The target is a DUF2255 family protein from an unclassified Chloroflexota bacterium: MSFPPATLALLDRTAEVDIETRSAKGAAHRVPIWVVVDGEDVFVRTYRGDKSRWYRELRAAPGALVAGSKRIGVRAVPATDRESIRRTSDAYRAKYAKSGSLNSMLRQAVLDTTLRLEPA

The starting design is a 94-residue minibinder: DLSDDEEDDAFERLFIASERANQRGNSAFADLYELVEELKERSGGRLSAGEIFDAAMRIAAAAYAGLSPEEIRARYADDPIVQALLEIRDERRQ

Co-folded model of the target and the binder:
């Protein structure tokens, strides 16, 4: 199952996408993150690893991306194979080429945080 | 002080704030969140996390306004937390 093309286009053109997650007790949490698209696939990373609440919560249960007025249900699948990591790094370079913060998403230490998001 | 969740939110906001300064042509503080992490670690709890984040956000705002690290150092000469963050930045560039 894949995201609709219009959803992929929206995510690709949205610089700061909100991720909504919930704790085990149900408390909602929403912060902006960087989302990238390569082909039909949607990838994310965290520069903070397991210190990142959204990352821990999304790995434990489905969440949502919020871009503009659209709320898109997602679930995370670890994507730590070499090809997924390369695709994600290349997509970050393409989308955020002018960002001084880009290197924080490309460091060796964060590559294994790569997640593929799937429709949930 | 800040709960773990409030602190995580502050880090995410700081990452975005430093990116906004970079988009305006000032990338001197692209790694500002790392300076905050280091100062929190060095302080061992002696400095309030909230005060550290407040100082970092002052740096990000000044960078957004176009100030260089030297101009920020002078502007906040009486702000010991801003000065501590700038000192860590200097050390990391060695």
């Amino acid at each position: 199952m894949s995201f609709p093309p219009a959803t992929l286009a929206l995510l690709d053109r949205t610089a700061e996408v909100d991720i909504e997650t919930r704790s085990a007790k149900g408390a909602a949490h929403r912060v902006p993150i960087w989302v990238v698209v390569d082909g039909e696939d949607v990838f994310v990373r965290t520069y903070r690893g397991d210190k990142s609440r959204w990352y821990r919560e999304l790995r434990a249960a489905p969440g949502a991306l919020v871009a503009g007025s659209k709320r898109i249900g997602v679930r995370a699948v670890p994507a730590t194979d070499r090809e997924s990591i390369r695709r994600t790094s290349d997509a970050y370079r393409a989308k955020y080429a002018k960002s001084g913060s880009l290197n924080s998403m490309l460091r060796q230490a964060v590559l294994d945080t790569t997640l593929r998001l799937e429709p949930a | 002080d800040l709960s773990d969740d409030e602190e995580d939110d502050a880090f995410e906001r700081l990452f975005i704030a430093s990116e906004r300064a970079n988009q305006r042509g000032n990338s001197a503080f692209a790694d500002l969140y790392e300076l905050v992490e280091e100062l929190k670690e060095r302080s061992g709890g002696r400095l309030s996390a909230g005060e550290i984040f407040d100082a970092a956000m002052r740096i990000a705002a000044a960078a957004y306004a176009g100030l260089s690290p030297e101009e920020i150092r002078a502007r906040y000469a009486d702000d010991p937390i801003v000065q501590a963050l700038l000192e860590i930045r200097d050390e990391r560039r060695q």

The site on the target spans strands, loops and helices. It offers nonpolar and aromatic surface at V31, P32, I33, W34 and Y47, a basic cluster of R48, K51, R53 and R56, an acidic E16, and a loop running through S99 and G100. All structures here are models, and every effect on binding is predicted from them rather than measured.

## Mutant 1: N22S

N22 lies in helix 1 of the binder. Its partners are unknown, because the starting design cannot be placed reliably on the target. The predicted effect of N22S on binding is negligible. The placement remains uncertain with serine, and the starting design stays as the current lead.

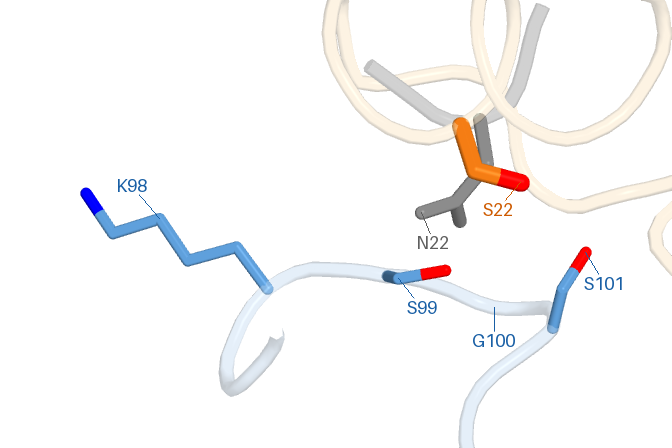
The N22S change, with the old side chain in gray, the new one in orange, and target K98, S99, G100 and S101 in blue. Throughout, dashed lines are the polar contacts of just the one model drawn; some don't hold up in repeat predictions, and the text doesn't count them.

## Mutant 2: Q23E

Binder Q23, the next residue along, likewise has no assignable partners. The Q23E variant is predicted to bind about as well as the current lead and is set aside. The new carboxylate lies near target E16, a like charge that offers no attraction.

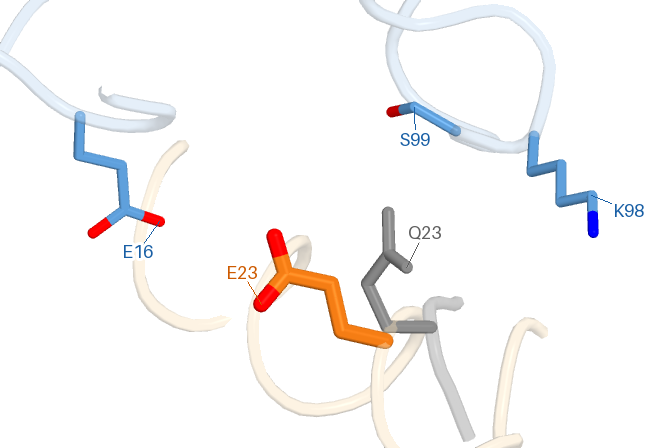
Q23E beside target E16, K98 and S99.

## Mutant 3: E19A

This change trims a helix 1 glutamate, its contacts also undefined, to a methyl group. The binder with E19A is predicted to outbind the current lead and takes its place. A19 rests against target W34, whose indole ring probably accepts a small nonpolar neighbor more readily than a long charged one.

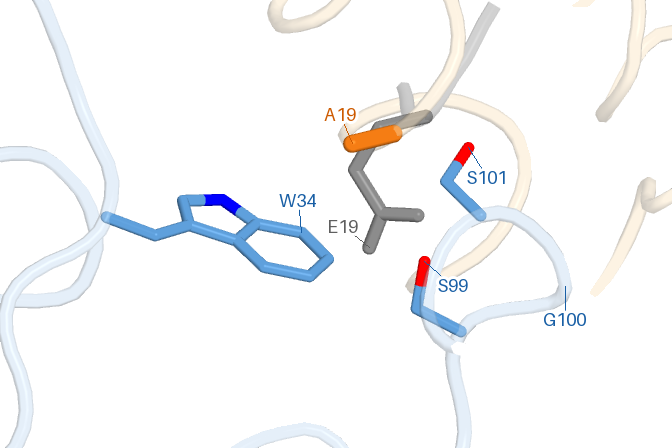
E19A with target W34 and residues S99 to S101.

## Mutant 4: D9R

In helix 1, D9 hydrogen-bonds to target H29 and touches target V31. Reversing its charge moves predicted binding downward, so aspartate stays. R9 still meets V31 and bonds to the backbone of target R30, but binder R13 loses its own bond to that backbone. The new arginine may simply displace a useful neighbor, while adding positive charge near a basic surface.

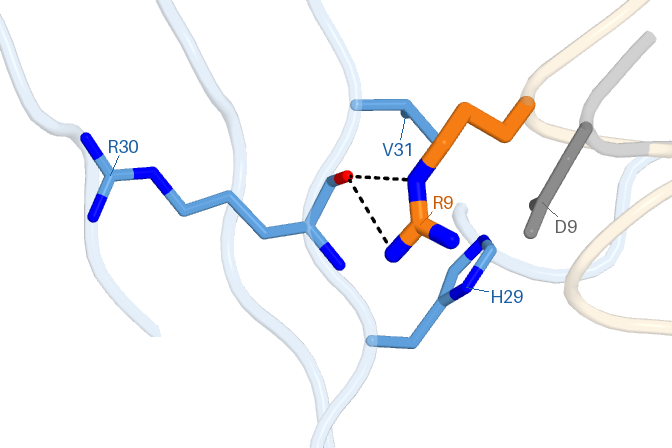
D9R alongside target H29, R30 and V31.

## Mutant 5: Y33P

Binder Y33, in helix 2, lies against target Y47 and S104 and hydrogen-bonds to S104 and R107. The Y33P variant is predicted to bind far better and becomes the current lead. Proline only grazes Y47, but in helix 1, D8 now contacts target K51 and E12 bonds to target T46. Perhaps the bulky tyrosine, despite its own contacts, keeps helix 1 from seating well.

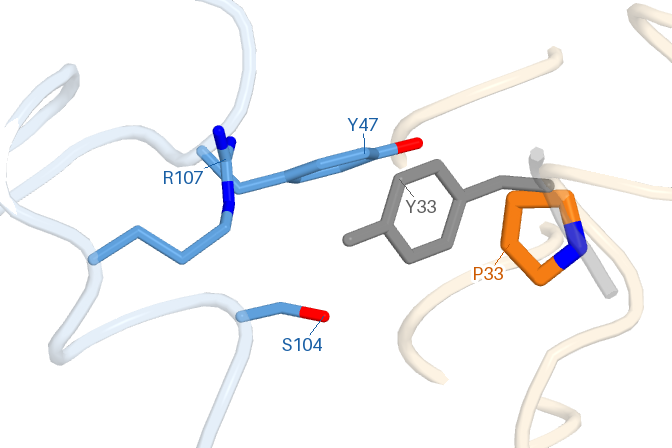
Y33P with target Y47, S104 and R107.

## Mutant 6: R20N

R20 in helix 1 lies along target E16 and forms a salt bridge with it. The binder with R20N is expected to underperform the current lead and is dropped. Asparagine still hydrogen-bonds to E16, but a short neutral amide is probably a poor substitute for the charge pair.

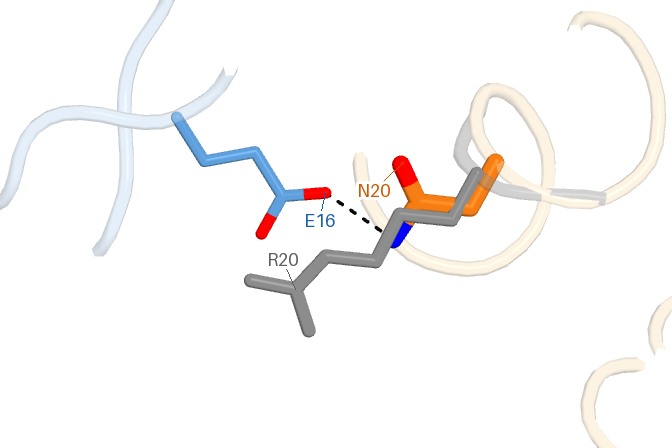
R20N opposite target E16.

## Mutant 7: I16M

I16 in helix 1 nestles among target E16, P32, I33 and W34. With I16M, predicted binding shows no clear shift, and isoleucine is retained. Methionine reaches the same residues while a few polar contacts rearrange elsewhere, suggesting that this patch accepts either nonpolar shape.

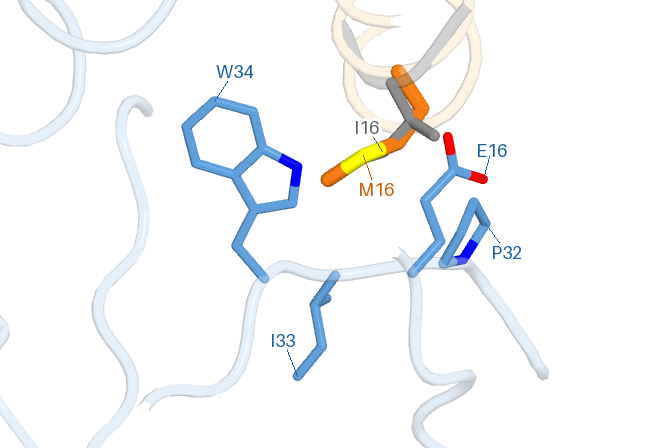
I16M among target E16, P32, I33 and W34.

## Mutant 8: N22S

N22S returns, now on the E19A/Y33P background, where binder N22 touches target S99 and G100 and hydrogen-bonds to S101. The variant is predicted to bind better and becomes the current lead. S22 stays against S99 and bonds to the backbone of G100, so the shorter side chain seems to fit this loop more closely. Its earlier lack of effect may reflect a binder that had no settled position.

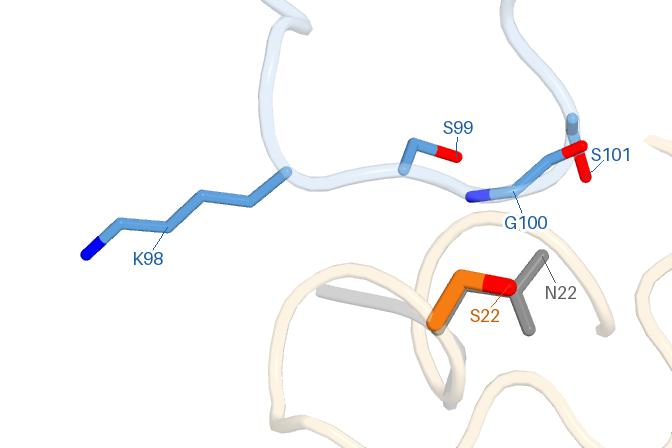
N22S next to target residues K98 to S101.

## Mutant 9: F11L

F11 in helix 1 lays its side chain against target R48, and its backbone hydrogen-bonds to target Y47. The binder with F11L falls short of the current lead in predicted binding and is not kept. Leucine preserves both contacts, although binder E12 loses its bond to target T46. A flat aromatic ring probably complements arginine better than an aliphatic group does.

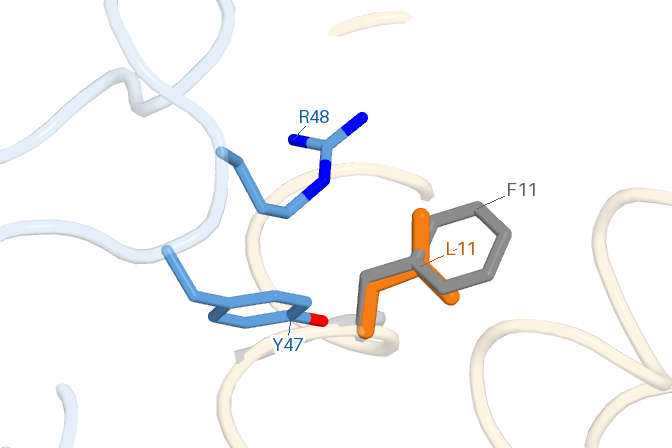
F11L with target Y47 and R48.

## Mutant 10: E6Q

E6, early in helix 1, only brushes target R53. Neutralizing it with E6Q lowers predicted binding, so glutamate stays. Q6 has no lasting partner, and the bond from binder E12 to target T46 is lost. So marginal a contact hardly explains the result, though longer-range attraction to the basic cluster might.

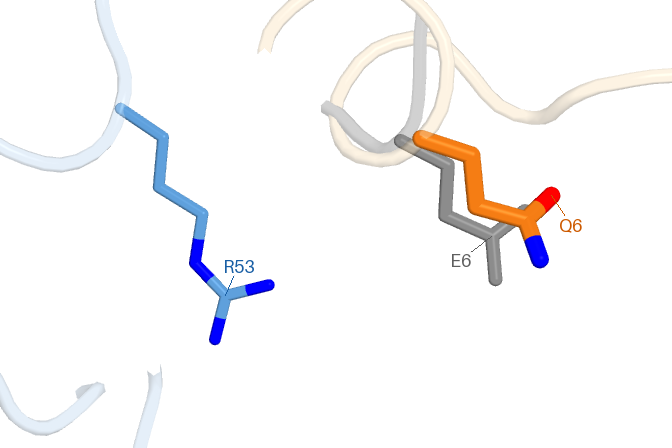
E6Q near target R53.

## Mutant 11: D9Q

In the current lead, binder D9 touches target V31 and forms a salt bridge with target R53. The D9Q variant is predicted to bind worse and is discarded. Glutamine keeps the V31 contact but loses the bridge, and binder D4 replaces D5 beside target R53 and R56. Together with D9R, this points to a preference for negative charge at position 9.

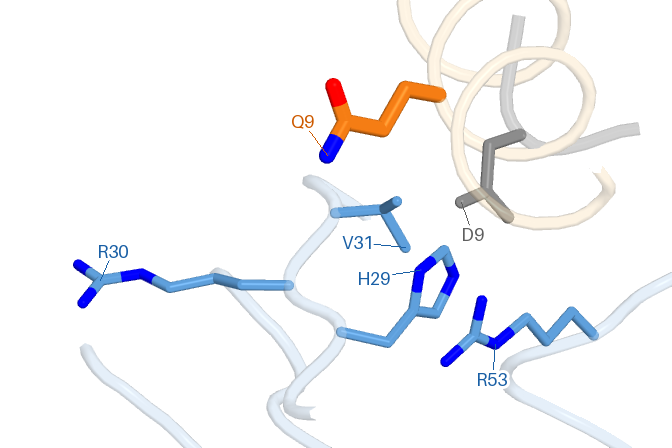
D9Q with target H29, R30, V31 and R53.

## Mutant 12: E37Q

From helix 2, E37 forms a salt bridge with target R48. The binder with E37Q is predicted to match the current lead, which stands. Q37 makes no persistent contact, so the bridge appears dispensable, perhaps because water competes well for these charges.

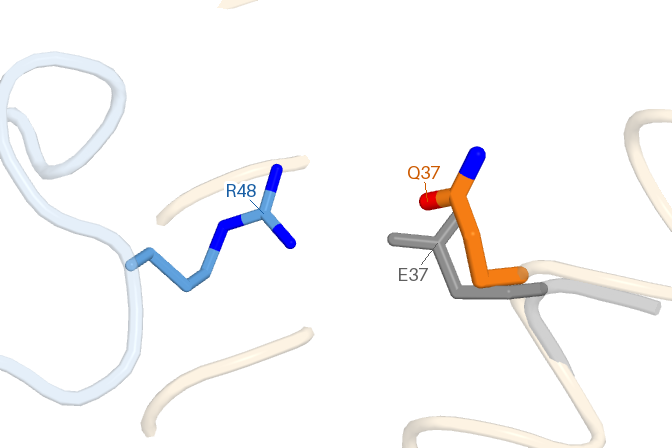
E37Q and target R48.

## Mutant 13: A19T

The methyl group of binder A19 sits against target W34. With A19T, predicted binding falls sharply, and alanine is retained. Threonine still touches W34, but binder I16 loses contact with that ring. The larger, branched and partly polar side chain probably crowds a close fit, consistent with the advantage of alanine over glutamate.

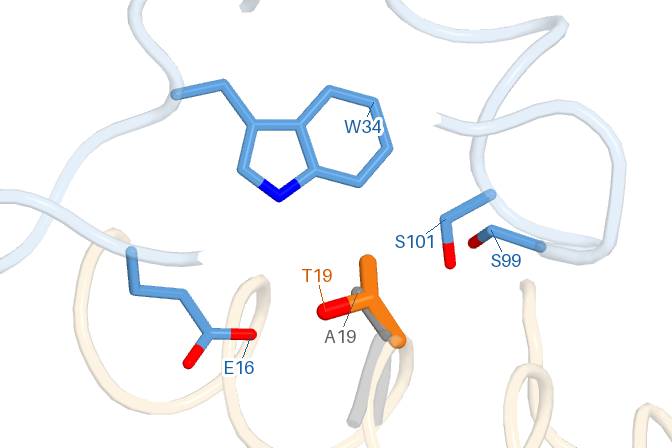
A19T amid target E16, W34, S99 and S101.

## Mutant 14: E12H

E12 in helix 1 hydrogen-bonds to target T46, S52 and W54 and also leans on W54. The E12H variant is expected to bind about equally well and is not adopted. Histidine keeps the bonds to S52 and W54 and spreads onto target V31, Y47 and R48. This broader contact may merely offset the loss of the charge and the T46 bond.

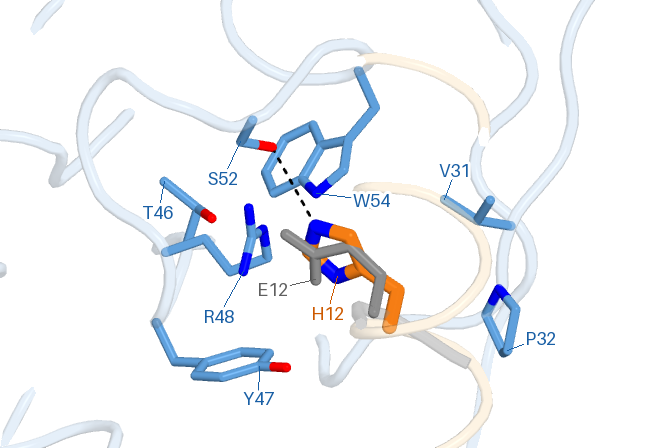
E12H surrounded by target V31, T46, Y47, R48, S52 and W54.

## Mutant 15: F11V

Valine now replaces binder F11, the partner of target Y47 and R48. The binder with F11V is predicted to trail the current lead by a wide margin and is dropped. V11 touches both residues, but its backbone bond to Y47 is gone, as is the bridge from binder E37 to R48. A short, β-branched side chain probably seats this part of the helix poorly.

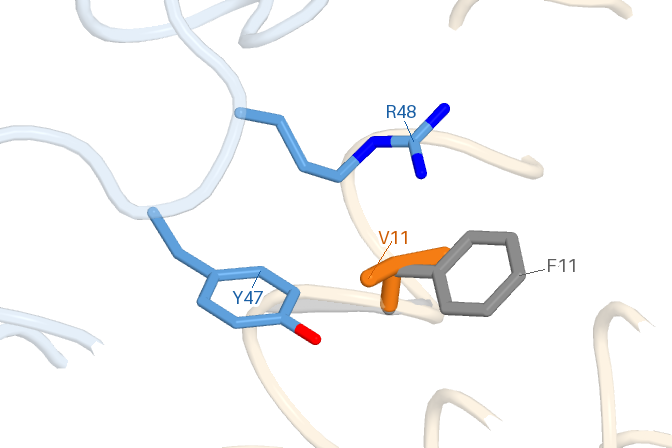
F11V beside target Y47 and R48.

## Mutant 16: F11H

F11H puts a smaller, polar ring where the binder's phenylalanine meets target R48. Predicted binding moves downward, so phenylalanine stays. H11 retains that contact and the backbone bond to target Y47, while binder D9 loses its bridge to target R53. Aromatic character alone seems insufficient, and ring size or hydrophobicity probably matters too.

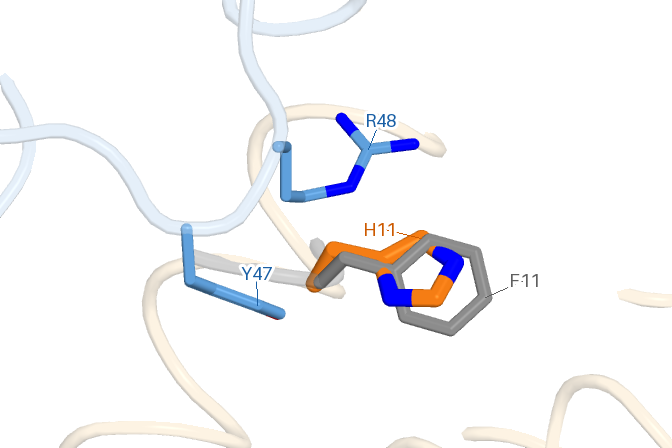
F11H next to target Y47 and R48.

## Mutant 17: E12D

E12D removes a methylene from the binder glutamate that bonds to target T46, S52 and W54. The variant is predicted to bind better and becomes the current lead. D12 keeps only the bond to S52, so its own contacts do not explain the gain. However, binder D5 and D8 form new salt bridges with target R53 and R56, respectively. The shorter acid may let the start of helix 1 settle against the basic cluster.

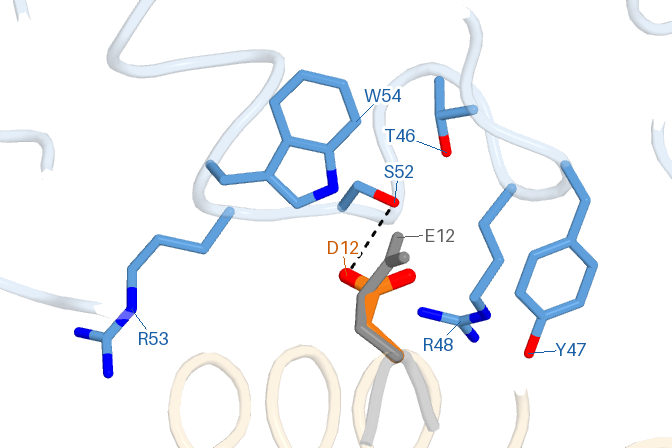
E12D with target T46 to R48 and S52 to W54.

## Mutant 18: F11D

Binder F11 still adjoins target R48 and bonds through its backbone to target Y47. The binder with F11D is predicted to fall far below the current lead and is not kept. D11 forms a salt bridge with R48, but the Y47 bond disappears and binder F15 loses contact with target S104. Charge pairing apparently cannot replace the ring. As with valine, a large predicted loss accompanies the broken backbone bond.

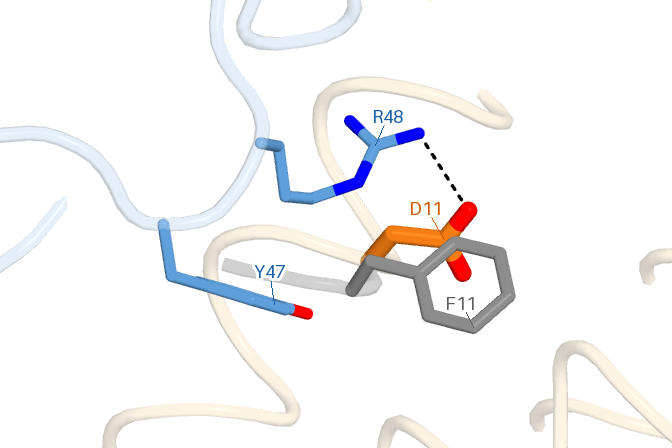
F11D alongside target Y47 and R48.

## The final design

The best design overall is E12D/E19A/N22S/Y33P, which has a confidently modelled interface and is predicted to bind far better than the start: DLSDDEEDDAFDRLFIASARASQRGNSAFADLPELVEELKERSGGRLSAGEIFDAAMRIAAAAYAGLSPEEIRARYADDPIVQALLEIRDERRQ

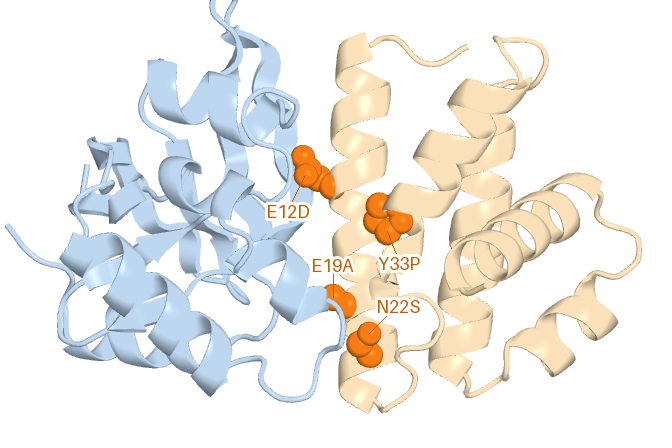
The whole final complex, with the target in pale blue, the binder in pale orange, and side chains that differ from the start as orange spheres.

## What this target wants from a binder

The predictions favor an interface carried by binder helix 1, with a nonpolar center. Phenylalanine at position 11, against target R48, is preferred to leucine and histidine and strongly preferred to valine and aspartate. Position 16 accepts isoleucine or methionine, while position 19, against target W34, favors alanine over glutamate or threonine. Binder F15 contacts target W34, Y47 and M105, although no mutant tests it.

Around this center, the predictions favor complementary charges: acids at binder positions 6 and 9, a short acid at 12, and arginine at 20 opposite target E16. The untested D5 and D8 also pair with the target's basic cluster. Small side chains are favored at the edges, with serine at 22 bonding to the backbone of target G100 and proline replacing tyrosine at 33 in helix 2.

The models argue against adding bulk at position 19, giving up the phenyl ring at 11, or removing the charge at 6, 9 or 20. They also caution against valuing a salt bridge for its own sake, since the one at position 37 appears expendable and the one at position 11 comes with a large loss of predicted binding.